Student: The target is Activator of Hsp90 ATPase homologue 1/2-like C-terminal domain-containing protein.

Target sequence: MENTQNPPAEIDTDAFVVRRTIRIAAPREKVWRTVTEPELVSQWFGRITLEGTGAGAVGTIGWPGERRVPIRVETFVPTTEVSYRWCNEEGPLSETVDDERATVFTFTLEDAPGGTQLTVVETGFGGTSDPQQMMADHRGGWDAELDKLVALLERGA

Starting minibinder: MKVLPDEVLEEILENVYLGGPAEEYKKKIDKILKENGVEHLSVEEVLDVSYDSEVEEIVEFFKKNGIEVSKEFLKEFFKKQPFGRR

The two are predicted to dock like this:
């Protein structure tokens, strides 16, 4: 009946992109809130805090035991698309996003039979200090974190 | 000074990592703290220090609360973080 295993994230080395497409057995509006509202994002992703709402909101995000990194909402099209710009460089970080060293990840939501299709696309690795390593790390990150998102939303469905 | 075994610390941190802000995992963390005689730590304080701090600050948090934890274990545990940041 259900195939709950989503495909893994993939690296497009020519384009410097990490991409993953998943299916979530939850309504699009619930998925939208869970990838955009800081308190809900924090339940499956890093702990995020933001000042403001929508495009231009700024703040920080972090995982346990790691320093927090700056993050900014870049695009915000309710129920359809949100993107975040963040900087994950090793070494000193400014308090705000350094656009030259940042990557951008975009969640795009589409209706699908029985739920929602979510695609993440992360770009901008070519401007980072070690693009190949960061893409490999972020491929693993999207595998791990989006699986947590699916689990969170489907146990609540 | 009470020593918190690495196995116990690992179990706590895995529940923090799996979704500690969610109420289900907060209850699991609280249970582990109680079962190991460190229930004077609040779940919220453990979550906050874990998410807001680096290893040295986490060690200091436990030390201030009369609990010794392995700095080397924490460094090794956090090497497995998503997105590979350090």
């Amino acid at each position: 009946m259900e195939n709950t295993q989503n495909p893994p994230a993939e690296i497009d080395t020519d384009a410097f992109v990490v991409r993953r497409t998943i299916r979530i057995a939850a309504p699009r509006e619930k998925v939208w809130r869970t990838v955009t509202e800081p308190e809900l994002v924090s339940q499956w992703f890093g702990r995020i805090t933001l000042e403001g709402t929508g495009a231009g909101a700024v703040g920080t995000i972090g995982w346990p035991g790691e320093r927090r990194v700056p993050i900014r909402v870049e695009t915000f099209v309710p129920t359809t698309e949100v993107s975040y710009r963040w900087c994950n460089e090793e070494g000193p970080l400014s308090e705000t996003v350094d656009d030259e060293r940042a990557t951008v990840f975009t969640f795009t939501l589409e209706d699908a039979p029985g739920g929602t299709q979510l695609t993440v696309v992360e770009t901008g690795f070519g401007g980072t200090s070690d693009p190949q390593q960061m893409m490999a790390d972020h491929r693993g990150g999207w595998d791990a974190e989006l699986d947590k998102l699916v689990a969170l939303l489907e146990r609540g469905a | 000074m009470k020593v918190l075994p690495d196995e116990v610390l690992e179990e706590i941190l895995e529940n923090v990592y799996l979704g500690g802000p969610a109420e289900e995992y907060k209850k699991k963390i609280d249970k582990i703290l109680k079962e190991n005689g460190v229930e004077h730590l609040s779940v919220e304080e453990v979550l906050d220090v874990s998410y807001d701090s680096e290893v040295e600050e986490i060690v200091e948090f436990f030390k201030k609360n009369g609990i010794e934890v392995s700095k080397e274990f924490l460094k090794e545990f956090f090497k497995k973080q998503p997105f590979g940041r350090r």

All structures and binding outcomes here are computed predictions, with nothing measured in an assay.

Binder Tyr51, in helix 3, rests against the target's Arg47, Trp63 and Pro64. What happens to binding with Y51R?

Tutor: It probably deteriorates, and the complex has no reliable predicted arrangement. Arginine likely replaces the ring's packing poorly while bringing positive charge close to Arg47.

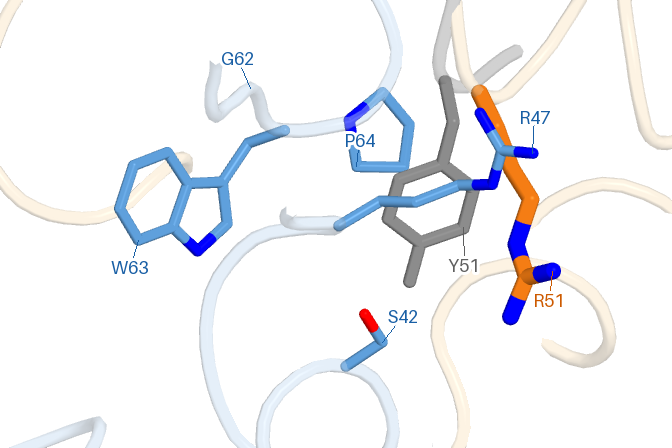
Y51R near target Arg47, Trp63 and Pro64, with the old side chain gray, the new one orange and target residues blue. In every panel, a dashed line is a polar contact in that particular model; the discussion ignores those that don't recur across predictions.

Student: Binder Asp52, also in helix 3, forms salt bridges with target Arg47 and Arg68. Is D52F expected to enhance or reduce affinity?

Tutor: It is expected to reduce it greatly, and the binder's placement becomes uncertain. Phenylalanine cannot form those salt bridges, and in this design nothing seems to compensate.

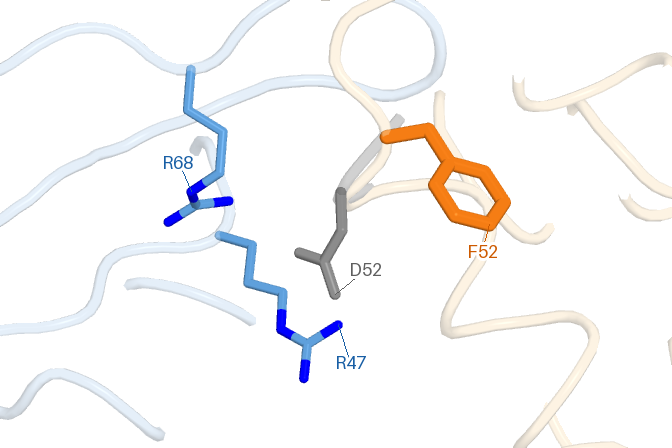
D52F near target Arg47 and Arg68, with the variant overlaid on the earlier design's pose.

Student: Arg85, in the binder's tail, only grazes target Asn88. Does R85K improve binding?

Tutor: No, it is predicted to be roughly neutral, so the starting design remains the incumbent, the best so far. Lysine brushes target Glu66 and Glu90, apparently trading one loosely held positive side chain for another.

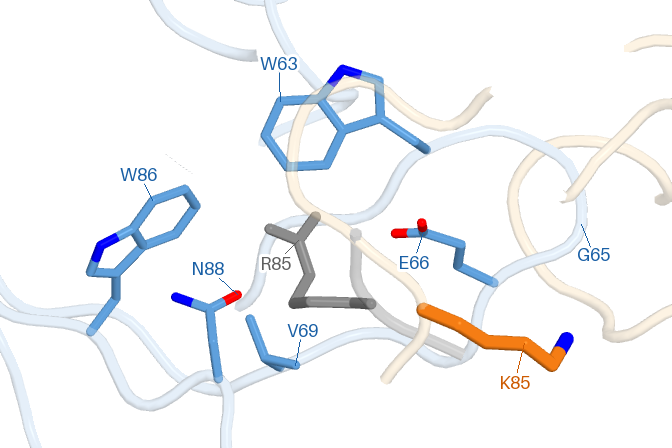
R85K near target Glu66 and Asn88.

Student: Pro82, in the same tail, lies against target Trp63 and Glu145. Is the binder improved by P82Y?

Tutor: It appears not; predicted binding worsens. Tyrosine finds no stable contact. Binder Phe83 gains a backbone hydrogen bond to target Asn88, but binder Glu54 leaves Arg67, and binder Gln81 loses its hydrogen bond to the Pro64 backbone. Proline's compact, rigid ring may hold the tail in a shape that fits.

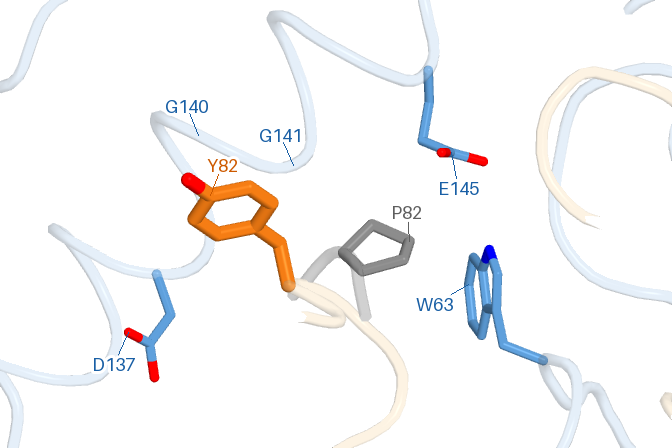
P82Y near target Trp63 and Glu145.

Student: Binder Leu47, in helix 3, makes only glancing contact with the target's Arg47. Does L47F compromise recognition?

Tutor: Yes, recognition is predicted to suffer, and no dependable pose emerges. So faint a contact does not explain this; the larger ring might disturb the binder's own packing.

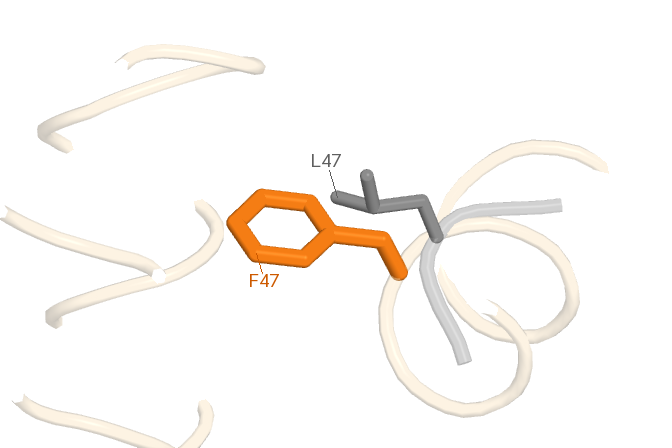
L47F, with no target residue close enough to be drawn.

Student: Ala22, in a binder loop, just reaches target Gln43. Does A22N weaken the interaction?

Tutor: No, the modelled interaction is essentially unaffected. Asparagine skims target Gln43, Leu152 and Arg155, while binder Pro21 settles against Gln43 and binder Arg85 against Glu66. The site seems to tolerate a small polar group, but the incumbent stays.

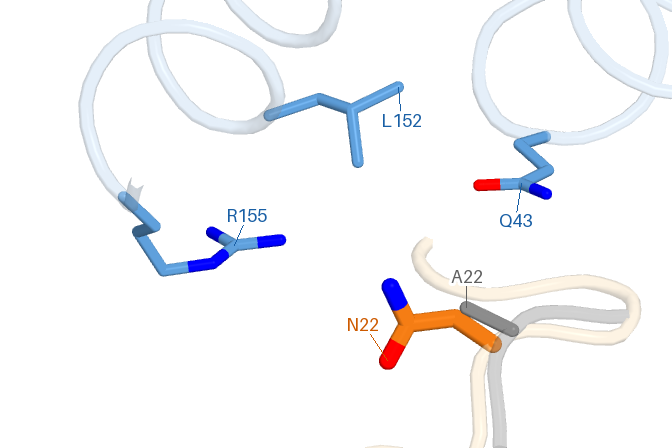
A22N near target Gln43, Leu152 and Arg155.

Student: Binder Ser53, just after helix 3, lightly touches target Gly65 and Glu66. What happens with S53T?

Tutor: Binding probably deteriorates, and the docking becomes uncertain. The contacts offer little explanation, though threonine's branched side chain may suit this loop's shape less well.

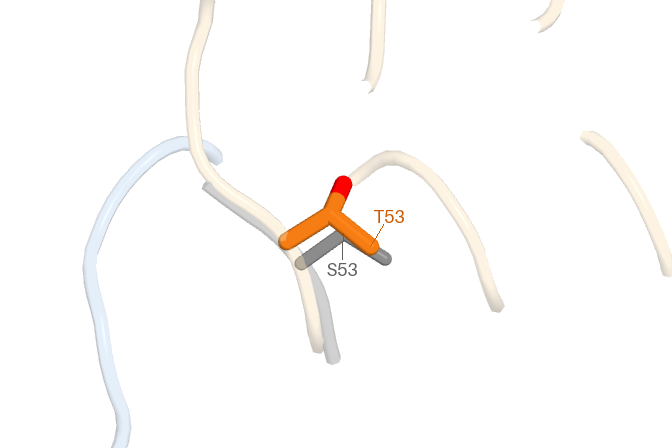
S53T, with no target residue near enough to show.

Student: Phe83, in the binder's tail, sits among target Phe45, Trp63, Trp86, His138, Gly141, Trp142 and Glu145. Is F83L expected to enhance or reduce affinity?

Tutor: It is expected to reduce it sharply, leaving no trustworthy pose. Those residues form a largely aromatic pocket. Leucine is hydrophobic too, but probably cannot fill it or meet its rings as a flat phenyl group does.

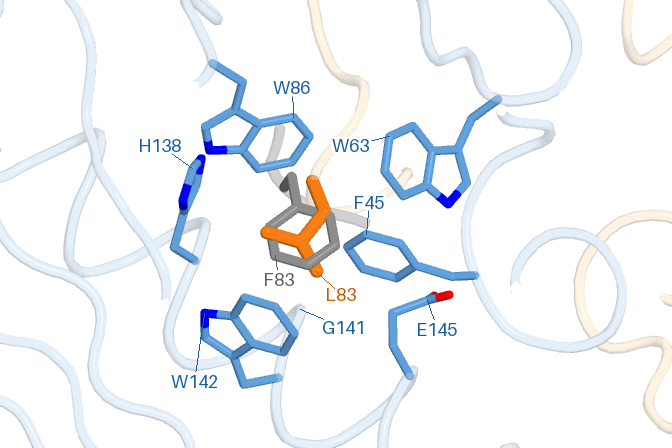
F83L amid target Phe45, Trp63, Trp86, His138 and Trp142.

Student: The binder's C-terminal Arg86 forms a salt bridge with target Glu66. Does R86H improve binding?

Tutor: No, the prediction is roughly neutral, and arginine stays. Histidine gives up the bridge and only brushes target Asp137. A charge pair at a presumably mobile chain end seems to be worth little.

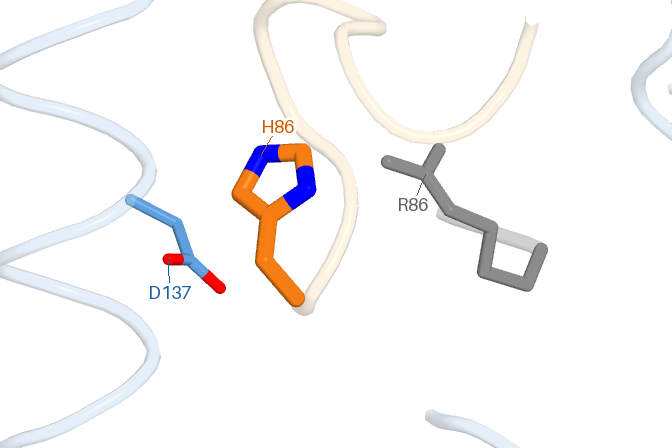
R86H near target Asp137, with the old binder overlaid on the new pose.

Student: Binder Glu54, in the loop after helix 3, leans on target Arg67. Is the binder improved by E54Y?

Tutor: It appears not; predicted binding worsens, with no clear placement on the target. Glutamate's negative charge may suit this arginine-rich patch even without a salt bridge, or tyrosine may be too bulky here.

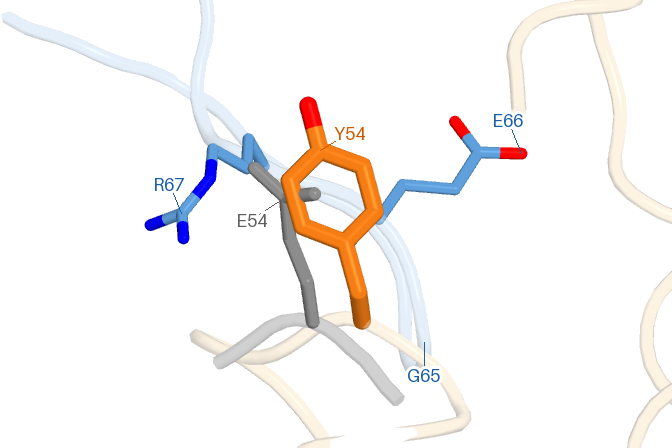
E54Y near target Gly65, Glu66 and Arg67.

Student: Binder Ser50, in helix 3, makes a backbone-to-backbone hydrogen bond with target Gly65. Does S50F compromise recognition?

Tutor: No, predicted recognition improves, and this variant becomes the incumbent. The hydrogen bond survives, the ring lies against target Pro64, and binder Arg85 contacts Glu66. Phenylalanine plausibly adds nonpolar surface beside the target's loop at no cost to the backbone pairing.

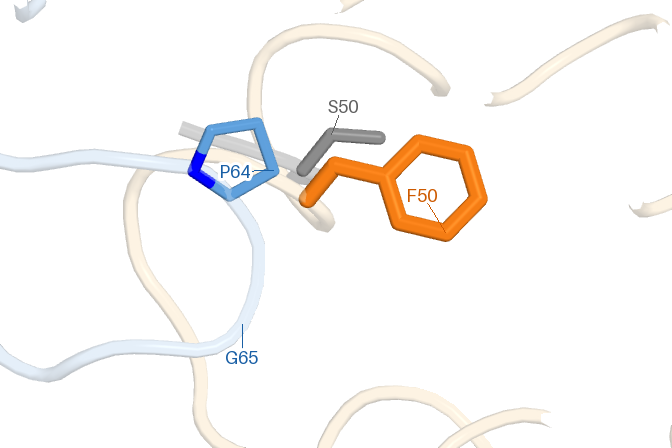
S50F beside target Pro64 and Gly65.

Student: Pro21, in a binder loop, hardly meets target Ser42. Does P21Y weaken the interaction?

Tutor: No, the interaction is predicted to tighten, so Tyr21 joins Phe50 in the incumbent. The ring packs against target Arg47, and binder Asp52 regains a salt bridge to that arginine. Tyrosine likely spans a gap that proline cannot, and aromatic rings pair well with arginine's flat, charged end.

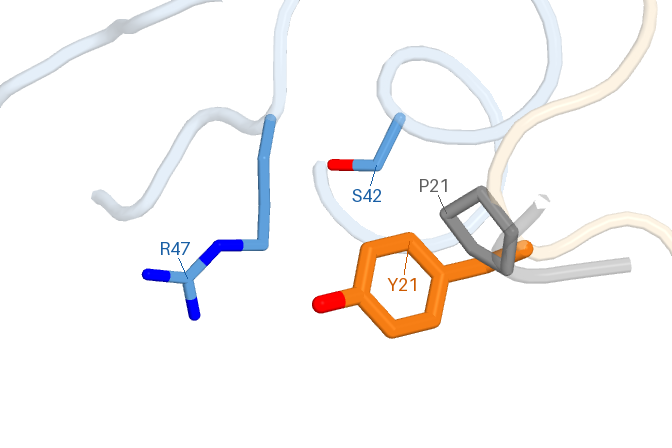
P21Y near target Ser42 and Arg47.

Student: Binder Phe83 still occupies the target's aromatic pocket. What happens with F83Y?

Tutor: Binding probably deteriorates. Tyrosine keeps target Trp63, Trp86, His138, Gly141 and Glu145 but loses Phe45 and Trp142, and binder Pro82 comes away from Trp63 and Glu145. The hydroxyl may keep the ring from seating fully. Together with the leucine result, this suggests a pocket selective for both shape and polarity.

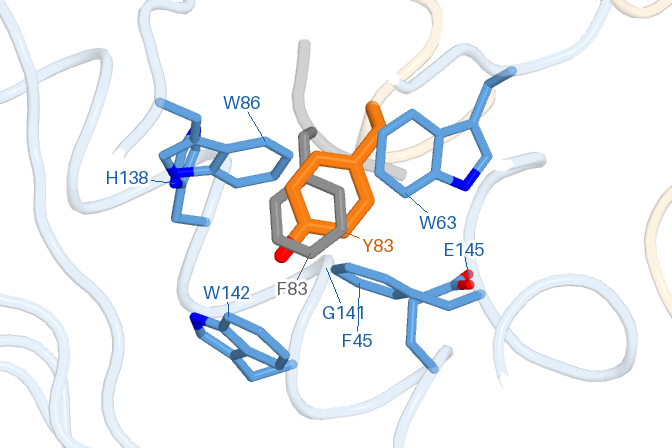
F83Y amid target Phe45, Trp63, Trp86 and Trp142.

Student: In the incumbent, binder Phe50's one clear contact is its backbone hydrogen bond with target Gly65. Is the reversion F50S expected to enhance or reduce affinity?

Tutor: It is expected to reduce it. Serine keeps that bond, so the contacts do not explain the loss. The ring may support helix 3 or loosely cover target Pro64; either way, phenylalanine is favored with or without Tyr21.

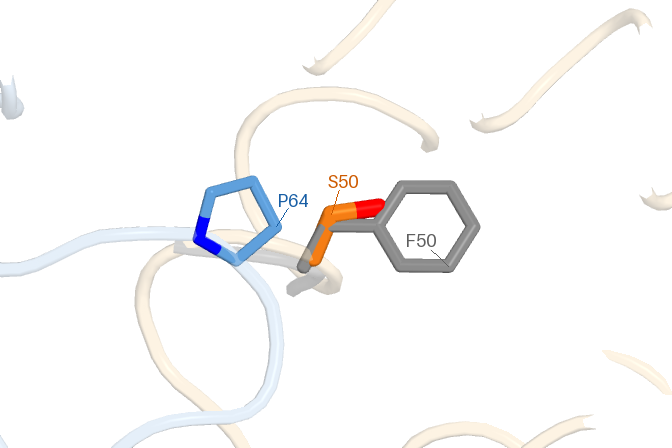
F50S beside target Pro64.

Student: Binder Pro82 rests on target Trp63 and Glu145, and now also shares a backbone hydrogen bond with Gly141. Does P82Q improve binding?

Tutor: No, it makes predicted binding worse. Glutamine lies against target Gly140 and Gly141 instead, and binder Arg85 loses its packing on Trp63 and a hydrogen bond to Asn88. Both replacements for proline forfeit its contacts and disturb others, which supports a role in shaping the tail.

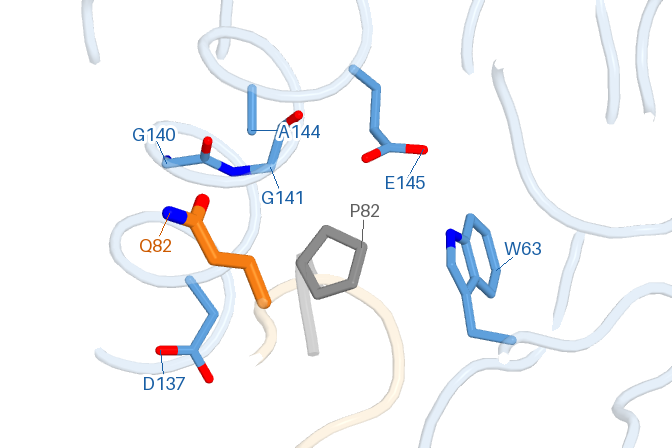
P82Q near target Trp63, Gly140, Gly141 and Glu145.

Student: Binder Asp52 now forms a salt bridge with target Arg47 alone. Is the incumbent, carrying Phe50 and Tyr21, improved by D52F?

Tutor: It appears so; predicted binding improves, and Phe52 is carried forward. The ring packs against target Arg47, Thr49 and Arg68, reaching across a strand and a loop. Yet this substitution greatly harms the starting design's prediction. Perhaps Phe50 and Tyr21 steady the binder enough to trade charge pairing for packing, though no variant shows whether one or both are needed.

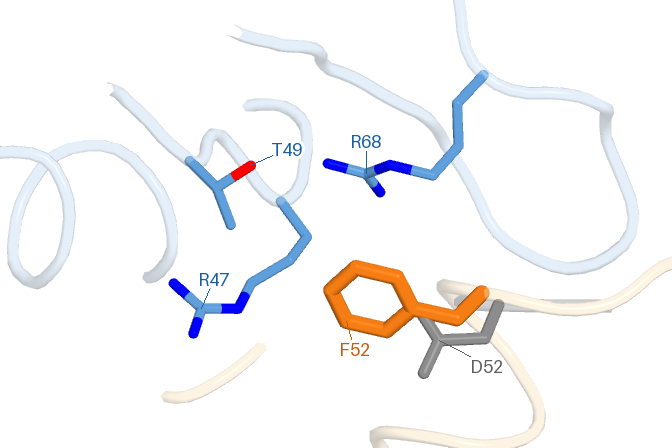
D52F against target Arg47, Thr49 and Arg68.

Student: Binder Tyr21 touches target Ser42 and Arg47, with a backbone hydrogen bond to Ser42. Does Y21F compromise recognition?

Tutor: Yes, predicted recognition is compromised. Phenylalanine still touches both and adds Gln43, but the backbone bond disappears. The hydroxyl is not part of that bond, so it may help indirectly, by orienting the ring on this polar surface.

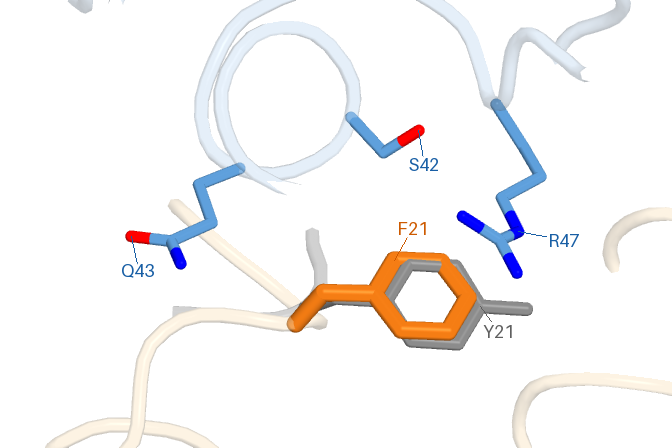
Y21F near target Ser42, Gln43 and Arg47.

Student: Starting again from binder Tyr21, with those same contacts, does Y21W weaken the interaction?

Tutor: Yes, it is predicted to weaken it. Tryptophan packs on target Ser42 and Arg47 but also loses the backbone bond. An aromatic ring alone seems insufficient; tyrosine's size and polar tip may together position the loop.

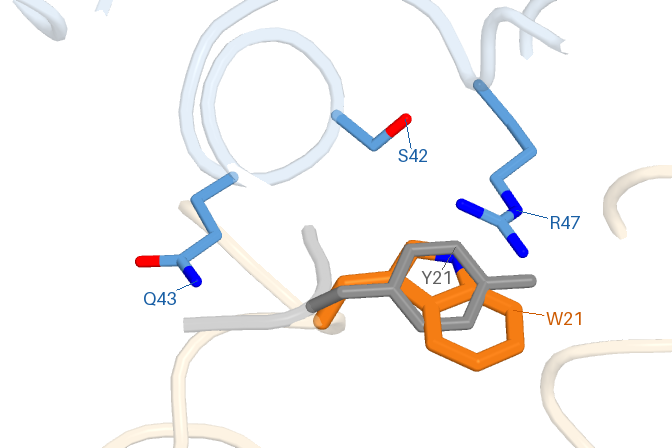
Y21W near target Ser42, Gln43 and Arg47.

Student: Which design comes out best overall?

Tutor: The one carrying P21Y, S50F and D52F. It is predicted to bind far better than the start, and its interface is modelled with confidence.

Final sequence: MKVLPDEVLEEILENVYLGGYAEEYKKKIDKILKENGVEHLSVEEVLDVFYFSEVEEIVEFFKKNGIEVSKEFLKEFFKKQPFGRR

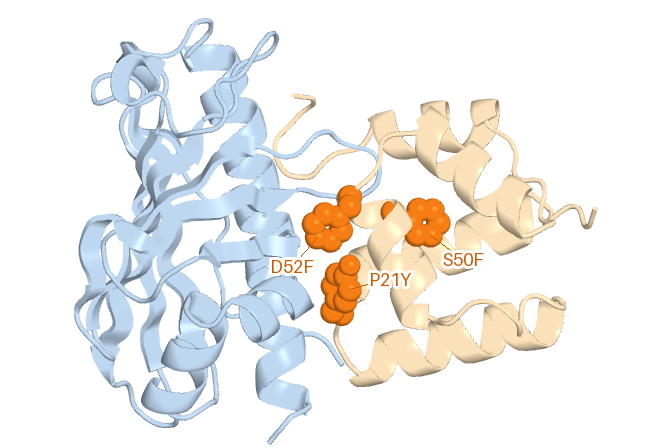
The final complex, with the target pale blue, the binder pale orange and side chains that differ from the start as orange spheres.

Student: What does this target want from a binder?

Tutor: The predictions favor phenylalanine at binder position 83, filling the aromatic pocket, with proline at 82 beside it. Around the target's Arg47 and its loop from Trp63 to Arg68, they favor a group of binder rings: Tyr21, Phe50, Tyr51 and Phe52, along with backbone hydrogen bonds to target Ser42 and Gly65. Phe52 is favored only in the design already carrying Phe50 and Tyr21; in the starting design, aspartate does far better.

Binder Tyr17, Phe78 and Gln81 also meet target Pro64, and Glu24 and Tyr25 meet Arg155, though no variant probes them. Binder positions 22, 85 and 86 tolerate the substitutions tried without predicted gain.

The predictions argue against leucine or tyrosine at binder position 83, replacing Pro82, arginine at 51, and phenylalanine or tryptophan in place of Tyr21. They also disfavor the bulkier residues tried at 47, 53 and 54, so added rings appear to help only where the surface suits them.